# Side-chain requirements of a nanobody against a DUF2789 domain-containing protein

The target, a DUF2789 domain-containing protein, has the sequence: MEQPVHPFSELFAQLGLPSDEASIRRFIAEHSPLPGDVRLEEAPFWTPAQAQLLREERIDDADWIVTIDQLNIALHTEAEDTGVSAG

The binder, a nanobody, starts from the sequence: QVQLQESGGGLVQAGGSLRLSCAASGSTSSIAWIGWYRQAPGKEREQVAGIVNGRRTHYADSVKGRFTISRDNDTVYLQMNSLKPEDTAVYYCAAITVDIKVLFEAYRYWGQGTQVTVSS

Computed backbone of the complex, before any changes:
């Protein structure tokens, strides 16, 4: 069993966002849920550069694909459904 | 825990076809990604193809148009057409699982590998 190569902290750092666990949980709580028909990279709070990164990383690496997909799930899910708590 | 069992490797002439299978068992509902890597002698392991959440497929540039990944329940297939000697490698099935209690932790599991040899 291996840990992932690209945890959420690495993704958030590449996006230029605070990357500690509390900041990540706050970000998810503040922006979830997205409407189901809004794709992750099309959410209104991304810069164009951030949106491009999310599109490109999904294509290039399975480990990034999983991490980005998990962010997509978290942002489209109400907190009690994922077990994520804003606290 | 996920267990992966590969089959379908072998020897084939260039231009031929081969179909690999990967049967997943155990906690398969937690699989966020399942797919194939390969490793040729003296080279680094490289990703070949995968399926994200059972829906989206993706492929390495070197195999696009020749390989097709598909899924039937907990079995994943890699159809390999127009095989070339450079496709010779050990092919590994791999799965990435996500712990539903911790959104940012994922674990990768490997199959035992199956040899594919393409002769010219």
């Amino acid at each position: 069993m291996e840990q992932p190569v690209h945890p959420f902290s690495e993704l958030f750092a590449q996006l230029g966002l605070p990357s500690d666990e509390a900041s990540i949980r706050r970000f998810i709580a503040e922006h979830s849920p997205l409407p189901g028909d809004v794709r992750l990279e099309e959410a209104p709070f991304w810069t164009p550069a951030q949106a491009q990164l999310l599109r490109e990383e999904r294509i290039d690496d399975a480990d990034w694909i999983v991490t980005i997909d998990q962010l997509n799930i978290a942002l489209h899910t109400e907190a009690e459904d994922t077990g994520v708590s804003a606290g | 825990q996920v267990q992966l069992q590969e089959s379908g490797g072998g020897l084939v002439q260039a231009g031929g076809s081969l179909r690999l299978s990967c049967a997943a068992s155990g906690s398969t509902s937690s699989i966020a990604w399942i797919g194939w890597y390969r490793q040729a002698p003296g080279k680094e392991r490289e990703q070949v193809a995968g399926i994200v959440n059972g829906r989206r497929t993706h492929y390495a540039d070197s195999v696009k148009g020749r390989f097709t990944i598909s899924r039937d329940n907990d079995t994943v297939y890699l159809q390999m057409n127009s095989l070339k000697p450079e496709d010779t490698a050990v092919y590994y099935c791999a799965a990435i699982t996500v712990d539903i209690k911790v959104l940012f932790e994922a674990y990768r599991y490997w199959g035992q590998g199956t040899q594919v040899t393409v002769s010219s």

Numbering is sequential along each chain and follows no antibody scheme. All structures and outcomes below are model predictions, untested by experiment.

The site spans the target's N-terminal stretch (M1 to F8), helical residues around E21 and R25, and a helical face from A62 to Q70. The binder's CDR3 reaches all three, while CDR1, CDR2 and framework residue Q47 gather around A62 to D69. Each mutant is compared with the working design, the best one so far, which is initially the starting sequence.

## CDR3 and the target's N-terminus

The first mutant carries L103I, at a CDR3 leucine that rests against target V84. With this edit, the binder is predicted to hold the target about as firmly as before. Isoleucine keeps V84 and adds target R25, but rearranging a side chain of the same size apparently changes little, and the edit is not retained.

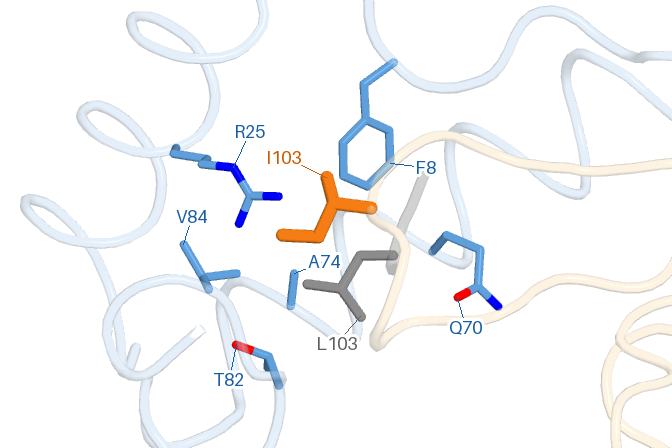
L103I near target F8, R25, Q70 and V84, with the old side chain in gray, the new one in orange and target residues in blue. Here and below, any dashes link polar atoms that lie close in one sampled model; only those that persist from model to model count as bonds in the text.

I100T+Y109L alters two CDR3 residues: I100 has no stable partner, and Y109 lies against target M1. The model places the mutant level with the working design, which stands. T100 also finds no partner, while L109 shifts to target E2, suggesting that one peripheral contact replaces another.

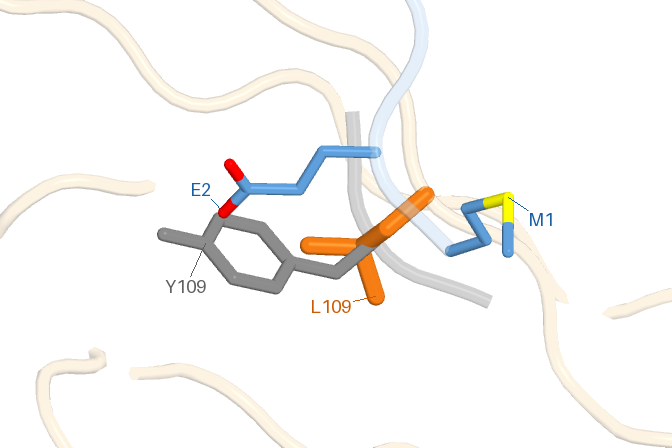
Y109L beside target M1 and E2.

Y109I replaces the same tyrosine, next to target M1, with a β-branched side chain. This mutant is expected to associate about as readily as the working design and is set aside. Isoleucine also settles against target E2, so the aromatic ring appears dispensable.

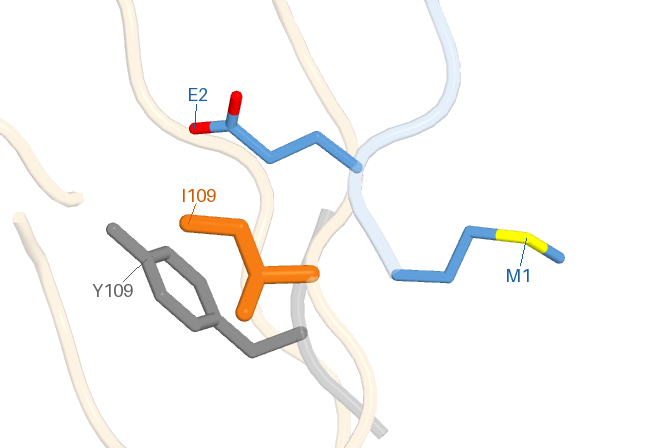
Y109I with target M1 and E2.

R108S removes the neighbouring arginine, which forms salt bridges with target E2 and D63. In the model, the edit disfavors complex formation, and it is dropped. No reliable pose emerges. Serine is short and uncharged, so the likely cost is the loss of a positive charge linking the target's acidic N-terminus to its helical face.

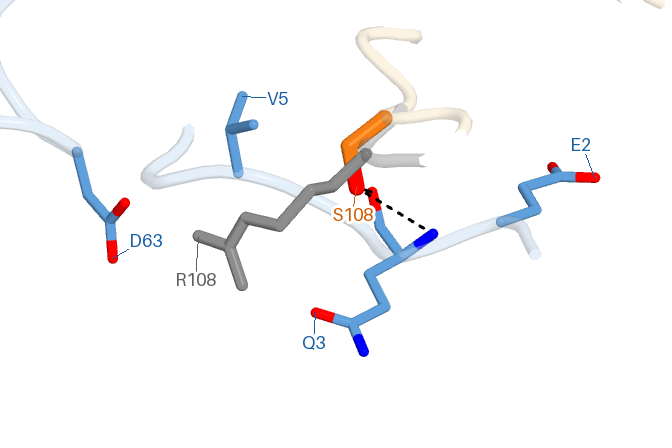
R108S among target E2, Q3, V5 and D63.

Y109S trades the ring lying on target M1 for a small hydroxyl side chain. Predicted binding is about as strong as for the working design, which is kept. Serine only grazes target M1 and E2. Elsewhere, binder L103 gains target E21, while F104 exchanges E21 for Q70. Position 109 evidently needs little bulk.

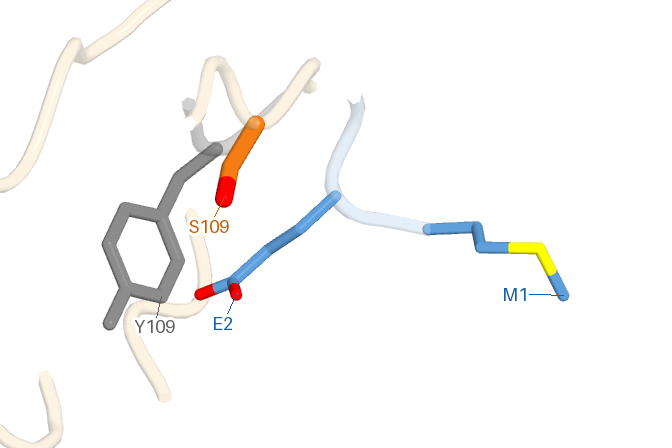
Y109S next to target M1 and E2.

## CDR2 and CDR3 along the target's helices

R56W+V98L changes a CDR2 arginine close to the like-charged target R58 and a CDR3 valine that contacts target Q70. Per the model, binding moves downward, and neither edit is kept. The mutant has no dependable pose. Any relief of charge repulsion may be outweighed by poorly accommodated bulk, but the two edits cannot be separated.

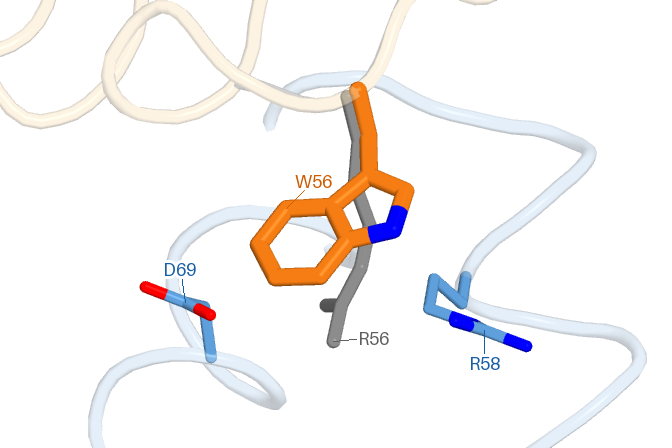
R56W near target R58 and D69, with the mutant laid onto the earlier design's pose.

L103Y+Y109R replaces the binder's contacts with target V84 and M1, respectively. With both edits, the predicted hold on the target is essentially unchanged, as is the working design. Y103 packs against target E21 and hydrogen-bonds to it, and R109 makes a salt bridge with target E2. Such polar pairs may only repay the cost of displacing water.

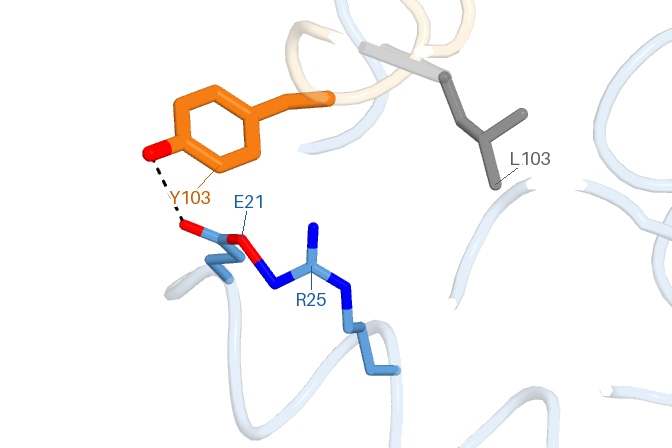
L103Y near target E21 and R25, with the old binder laid onto the new pose.

Y109R alone isolates the replacement of the tyrosine on target M1. It is computed to rank alongside the working design and is not adopted. The salt bridge to target E2 recurs, binder R108 gains a hydrogen bond to target Q3, and F104 loses target E21. A second arginine beside E2 seems to add little.

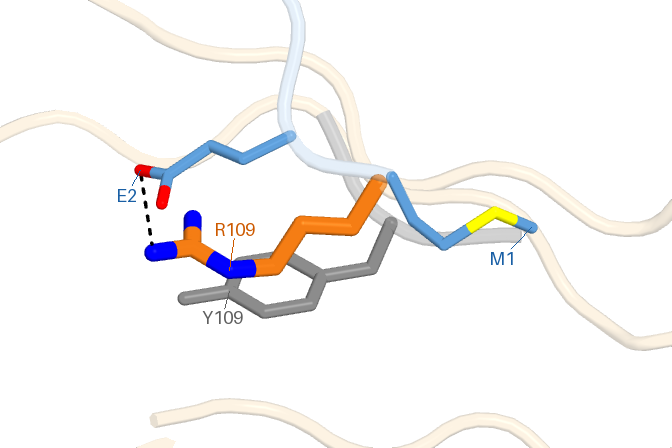
Y109R facing target M1 and E2.

L103F+F104W enlarges two adjacent CDR3 residues, the leucine on target V84 and the phenylalanine on target F8, E21 and R25. The mutant is predicted to associate more readily and becomes the working design. F103 now covers target E21, I24 and R25, while W104 reaches F8, I28, Q70 and V84. Binder R108 and Y109 also gain hydrogen bonds to target Q3 and E2, respectively. The larger rings plausibly fill the space between the helices more completely, although the credit belongs to the pair.

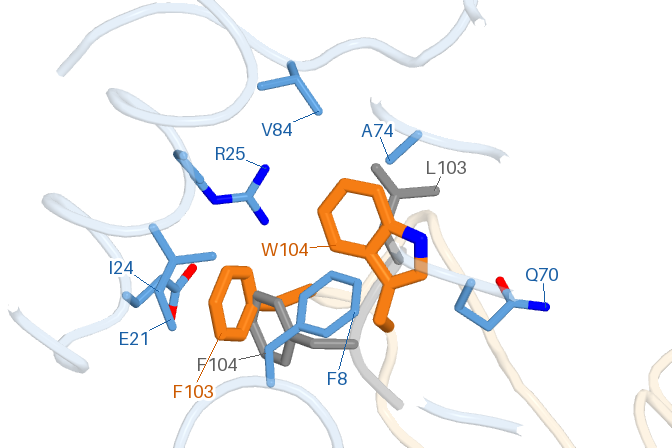
L103F+F104W among target F8, E21, I24, R25, Q70 and V84.

R56H+W104I alters an arginine that now only brushes target I65 and D69, together with the tryptophan spanning target F8, I28, Q70 and V84. The edits strongly disfavor the modelled complex and are discarded. No reliable pose is found. Isoleucine probably cannot replace the broad indole surface, though R56H may also contribute.

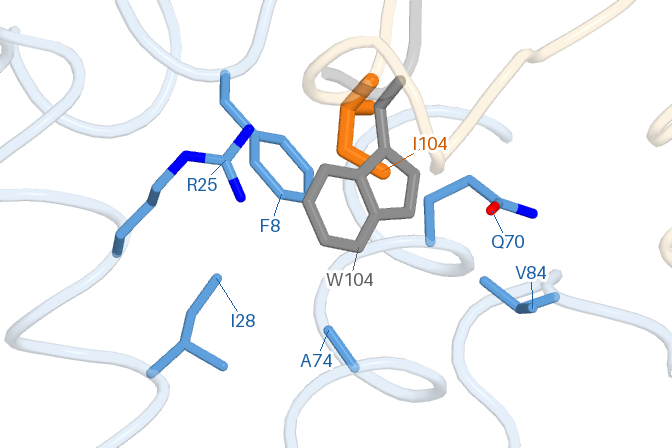
W104I surrounded by target F8, R25, I28, Q70, A74 and V84.

## The surface around target V5, V66 and D69

N53S+A106M combines edits in two loops. In CDR2, N53 makes only glancing contact with target D69 and I73. In CDR3, A106 touches target V5 and P7 and shares a backbone hydrogen bond with V5. The mutant is expected to bind more strongly, and both edits enter the working design. S53 hydrogen-bonds to target D69, while M106 keeps the backbone bond and extends from V5 to V66, T67 and Q70. A better-placed donor, greater nonpolar burial, or both could explain the gain.

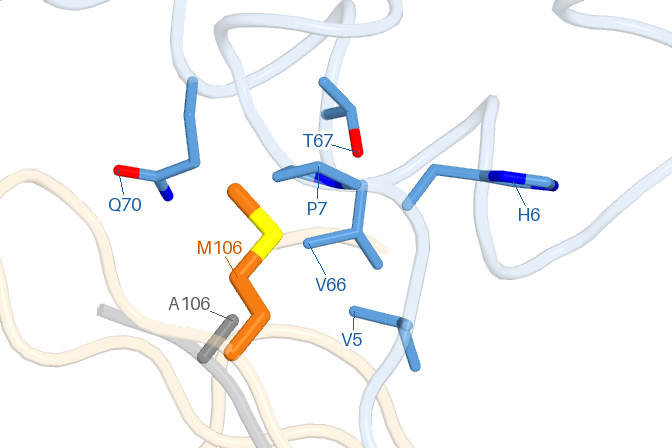
A106M near target V5, P7, V66, T67 and Q70.

V98L+Y109R lengthens the valine against target Q70 and replaces the tyrosine now resting on target E2. Computed binding falls sharply, so the working design stands. L98 still meets Q70, R109 forms its salt bridge with E2, and binder Y107 loses target Q3. These contacts do not explain so large a drop. Because Y109R was neutral in an earlier background and both V98L mutants fare poorly, suspicion falls on the leucine, although it is never tested alone.

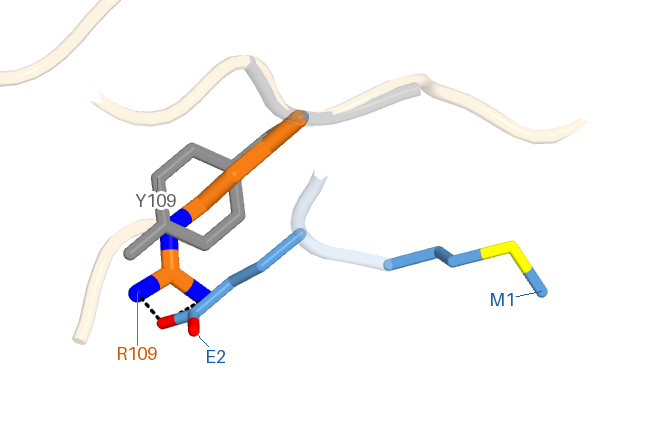
Y109R alongside target M1 and E2.

I96Y+M106V changes the CDR3 isoleucine on target V5, A62 and V66 and the methionine reaching target V5, V66, T67 and Q70. With these edits, the binder is predicted to hold the target far less firmly, and both are rejected. Y96 keeps its neighbours and adds a hydrogen bond to target D63, whereas V106 retains the backbone bond but loses T67 and Q70. Crowding at 96 or lost reach at 106 may outweigh the new bond.

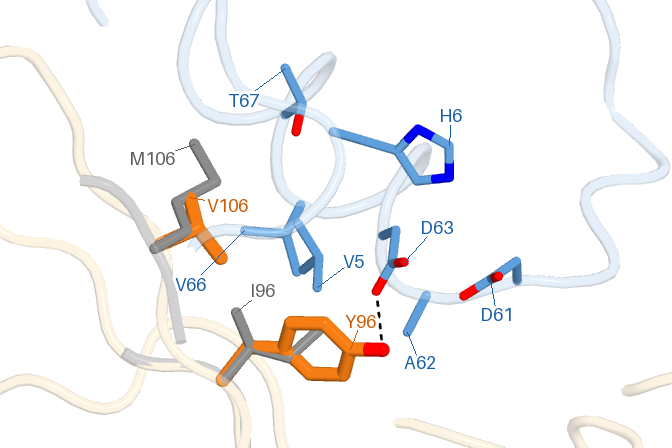
I96Y+M106V around target V5, A62, D63, V66 and T67.

S53G+F103Q removes the hydroxyl bonded to target D69 and the ring on target E21, I24 and R25. The model ranks this mutant below the working design, which is retained. G53 scarcely reaches D69, and Q103 keeps only E21. Binder I96 also loses target V5, and W104 loses Q70. The missing hydrogen bond and the reduced packing are both plausible causes.

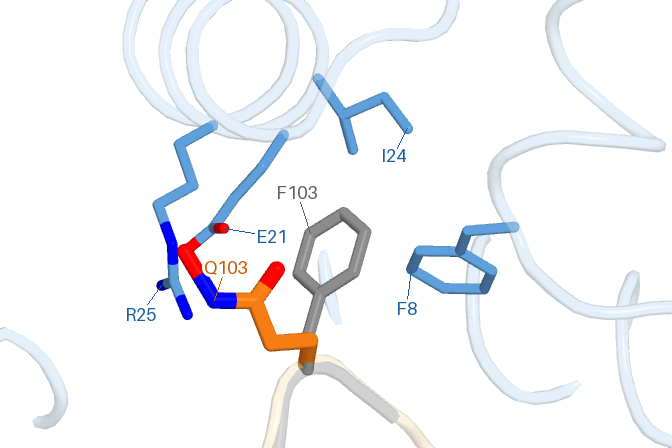
F103Q near target F8, E21, I24 and R25.

V52G+I96T shrinks the CDR2 valine on target I65 and D69 and the isoleucine on target V5, A62 and V66. The mutant is expected to associate less readily and is not carried forward. G52 has no lasting contact, T96 keeps only V66, and binder S53 loses its bond to D69. Stripping nonpolar surface from this helical face probably loosens the neighbouring interactions too.

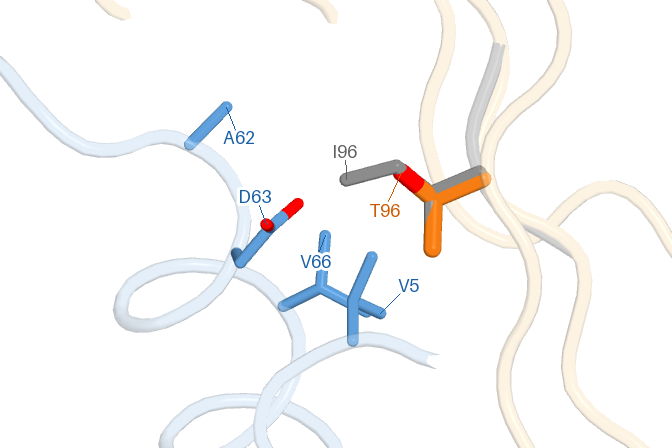
I96T with target V5, A62, D63 and V66.

## The edges of the CDR3 contact

K101R exchanges one positive side chain for another at a position with no persistent target contact. It seems to leave modelled complex formation unaffected, so the lysine stays. Arginine just skims target R25, and the position probably remains mostly in solvent.

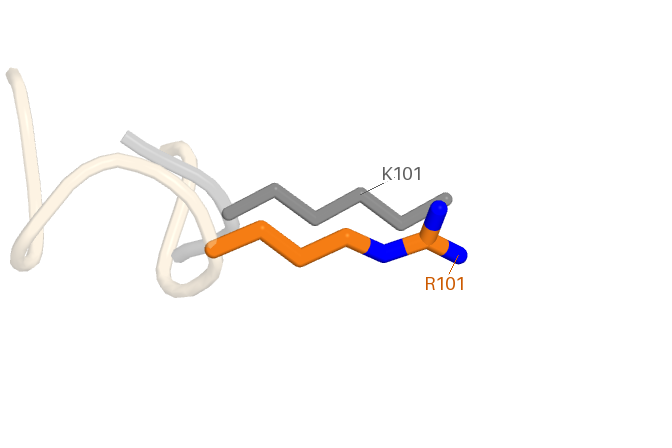
K101R, with no target residue close enough to be drawn.

Y107I replaces a tyrosine lying along target E2, Q3 and P4. Predicted binding strengthens, and the edit joins the working design. Isoleucine contacts target M1 and P4, whose nonpolar side chains may suit a compact aliphatic partner. The loop also readjusts: binder I100 gains a backbone hydrogen bond to target R25, W104 gains R25, and F103 exchanges R25 for F8, while I96 loses target V5 and M106 loses Q70. The benefit may therefore be partly indirect.

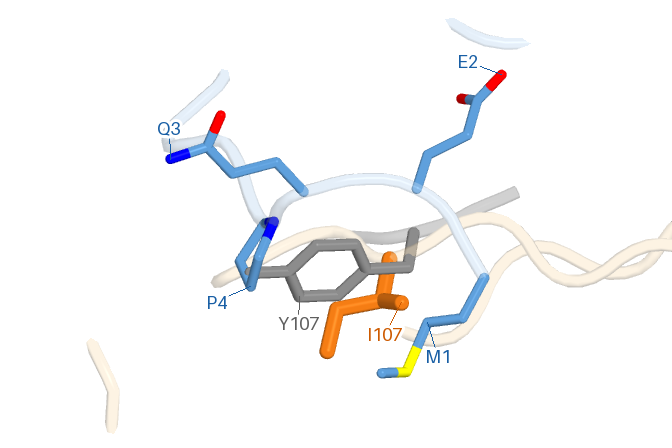
Y107I beside target M1, E2, Q3 and P4.

## What the target wants from a binder

The best design overall carries N53S+L103F+F104W+A106M+Y107I. It is predicted to bind far better than the starting design, with a confidently modelled interface.

Its sequence is: QVQLQESGGGLVQAGGSLRLSCAASGSTSSIAWIGWYRQAPGKEREQVAGIVSGRRTHYADSVKGRFTISRDNDTVYLQMNSLKPEDTAVYYCAAITVDIKVFWEMIRYWGQGTQVTVSS

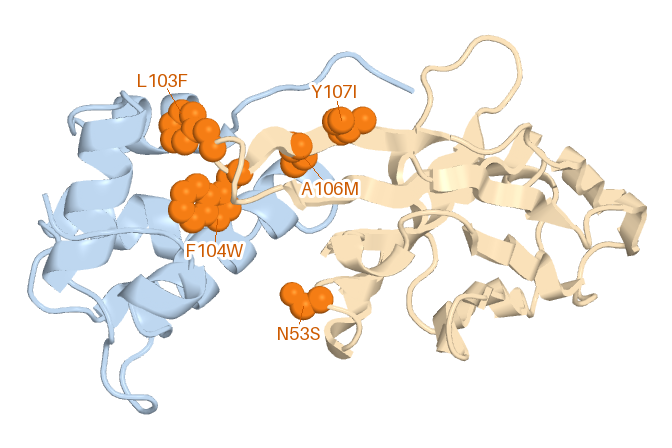
The whole final complex, with the target in pale blue, the binder in pale orange and side chains that differ from the start as orange spheres.

The predictions favor a CDR3 that joins the target's N-terminus to its helices. They support large aromatics at binder 103 and 104, against target F8, I24 and I28; a long, flexible nonpolar residue at 106, near target V66, with its backbone bonded to V5; and a compact aliphatic residue at 107, on target M1 and P4. Binder R108 supplies the positive charge for target E2 and D63.

Along the target helix from A62 to Q70, the favored design keeps moderately sized nonpolar residues at binder 52, 96 and 98. Target D69 accepts a hydrogen bond from binder S53 and, in the final model, pairs with R56. Binder W33, Q47 and H58 also contact this region but are never varied.

The model argues against removing the arginine at 108. With less certainty, because these edits come in pairs, it also disfavors shrinking 52, 104 or 106, glycine at 53, glutamine at 103, tyrosine or threonine at 96, leucine at 98, and replacing R56. The edits tried at 100, 101 and 109 bring no predicted gain, even when they add a salt bridge.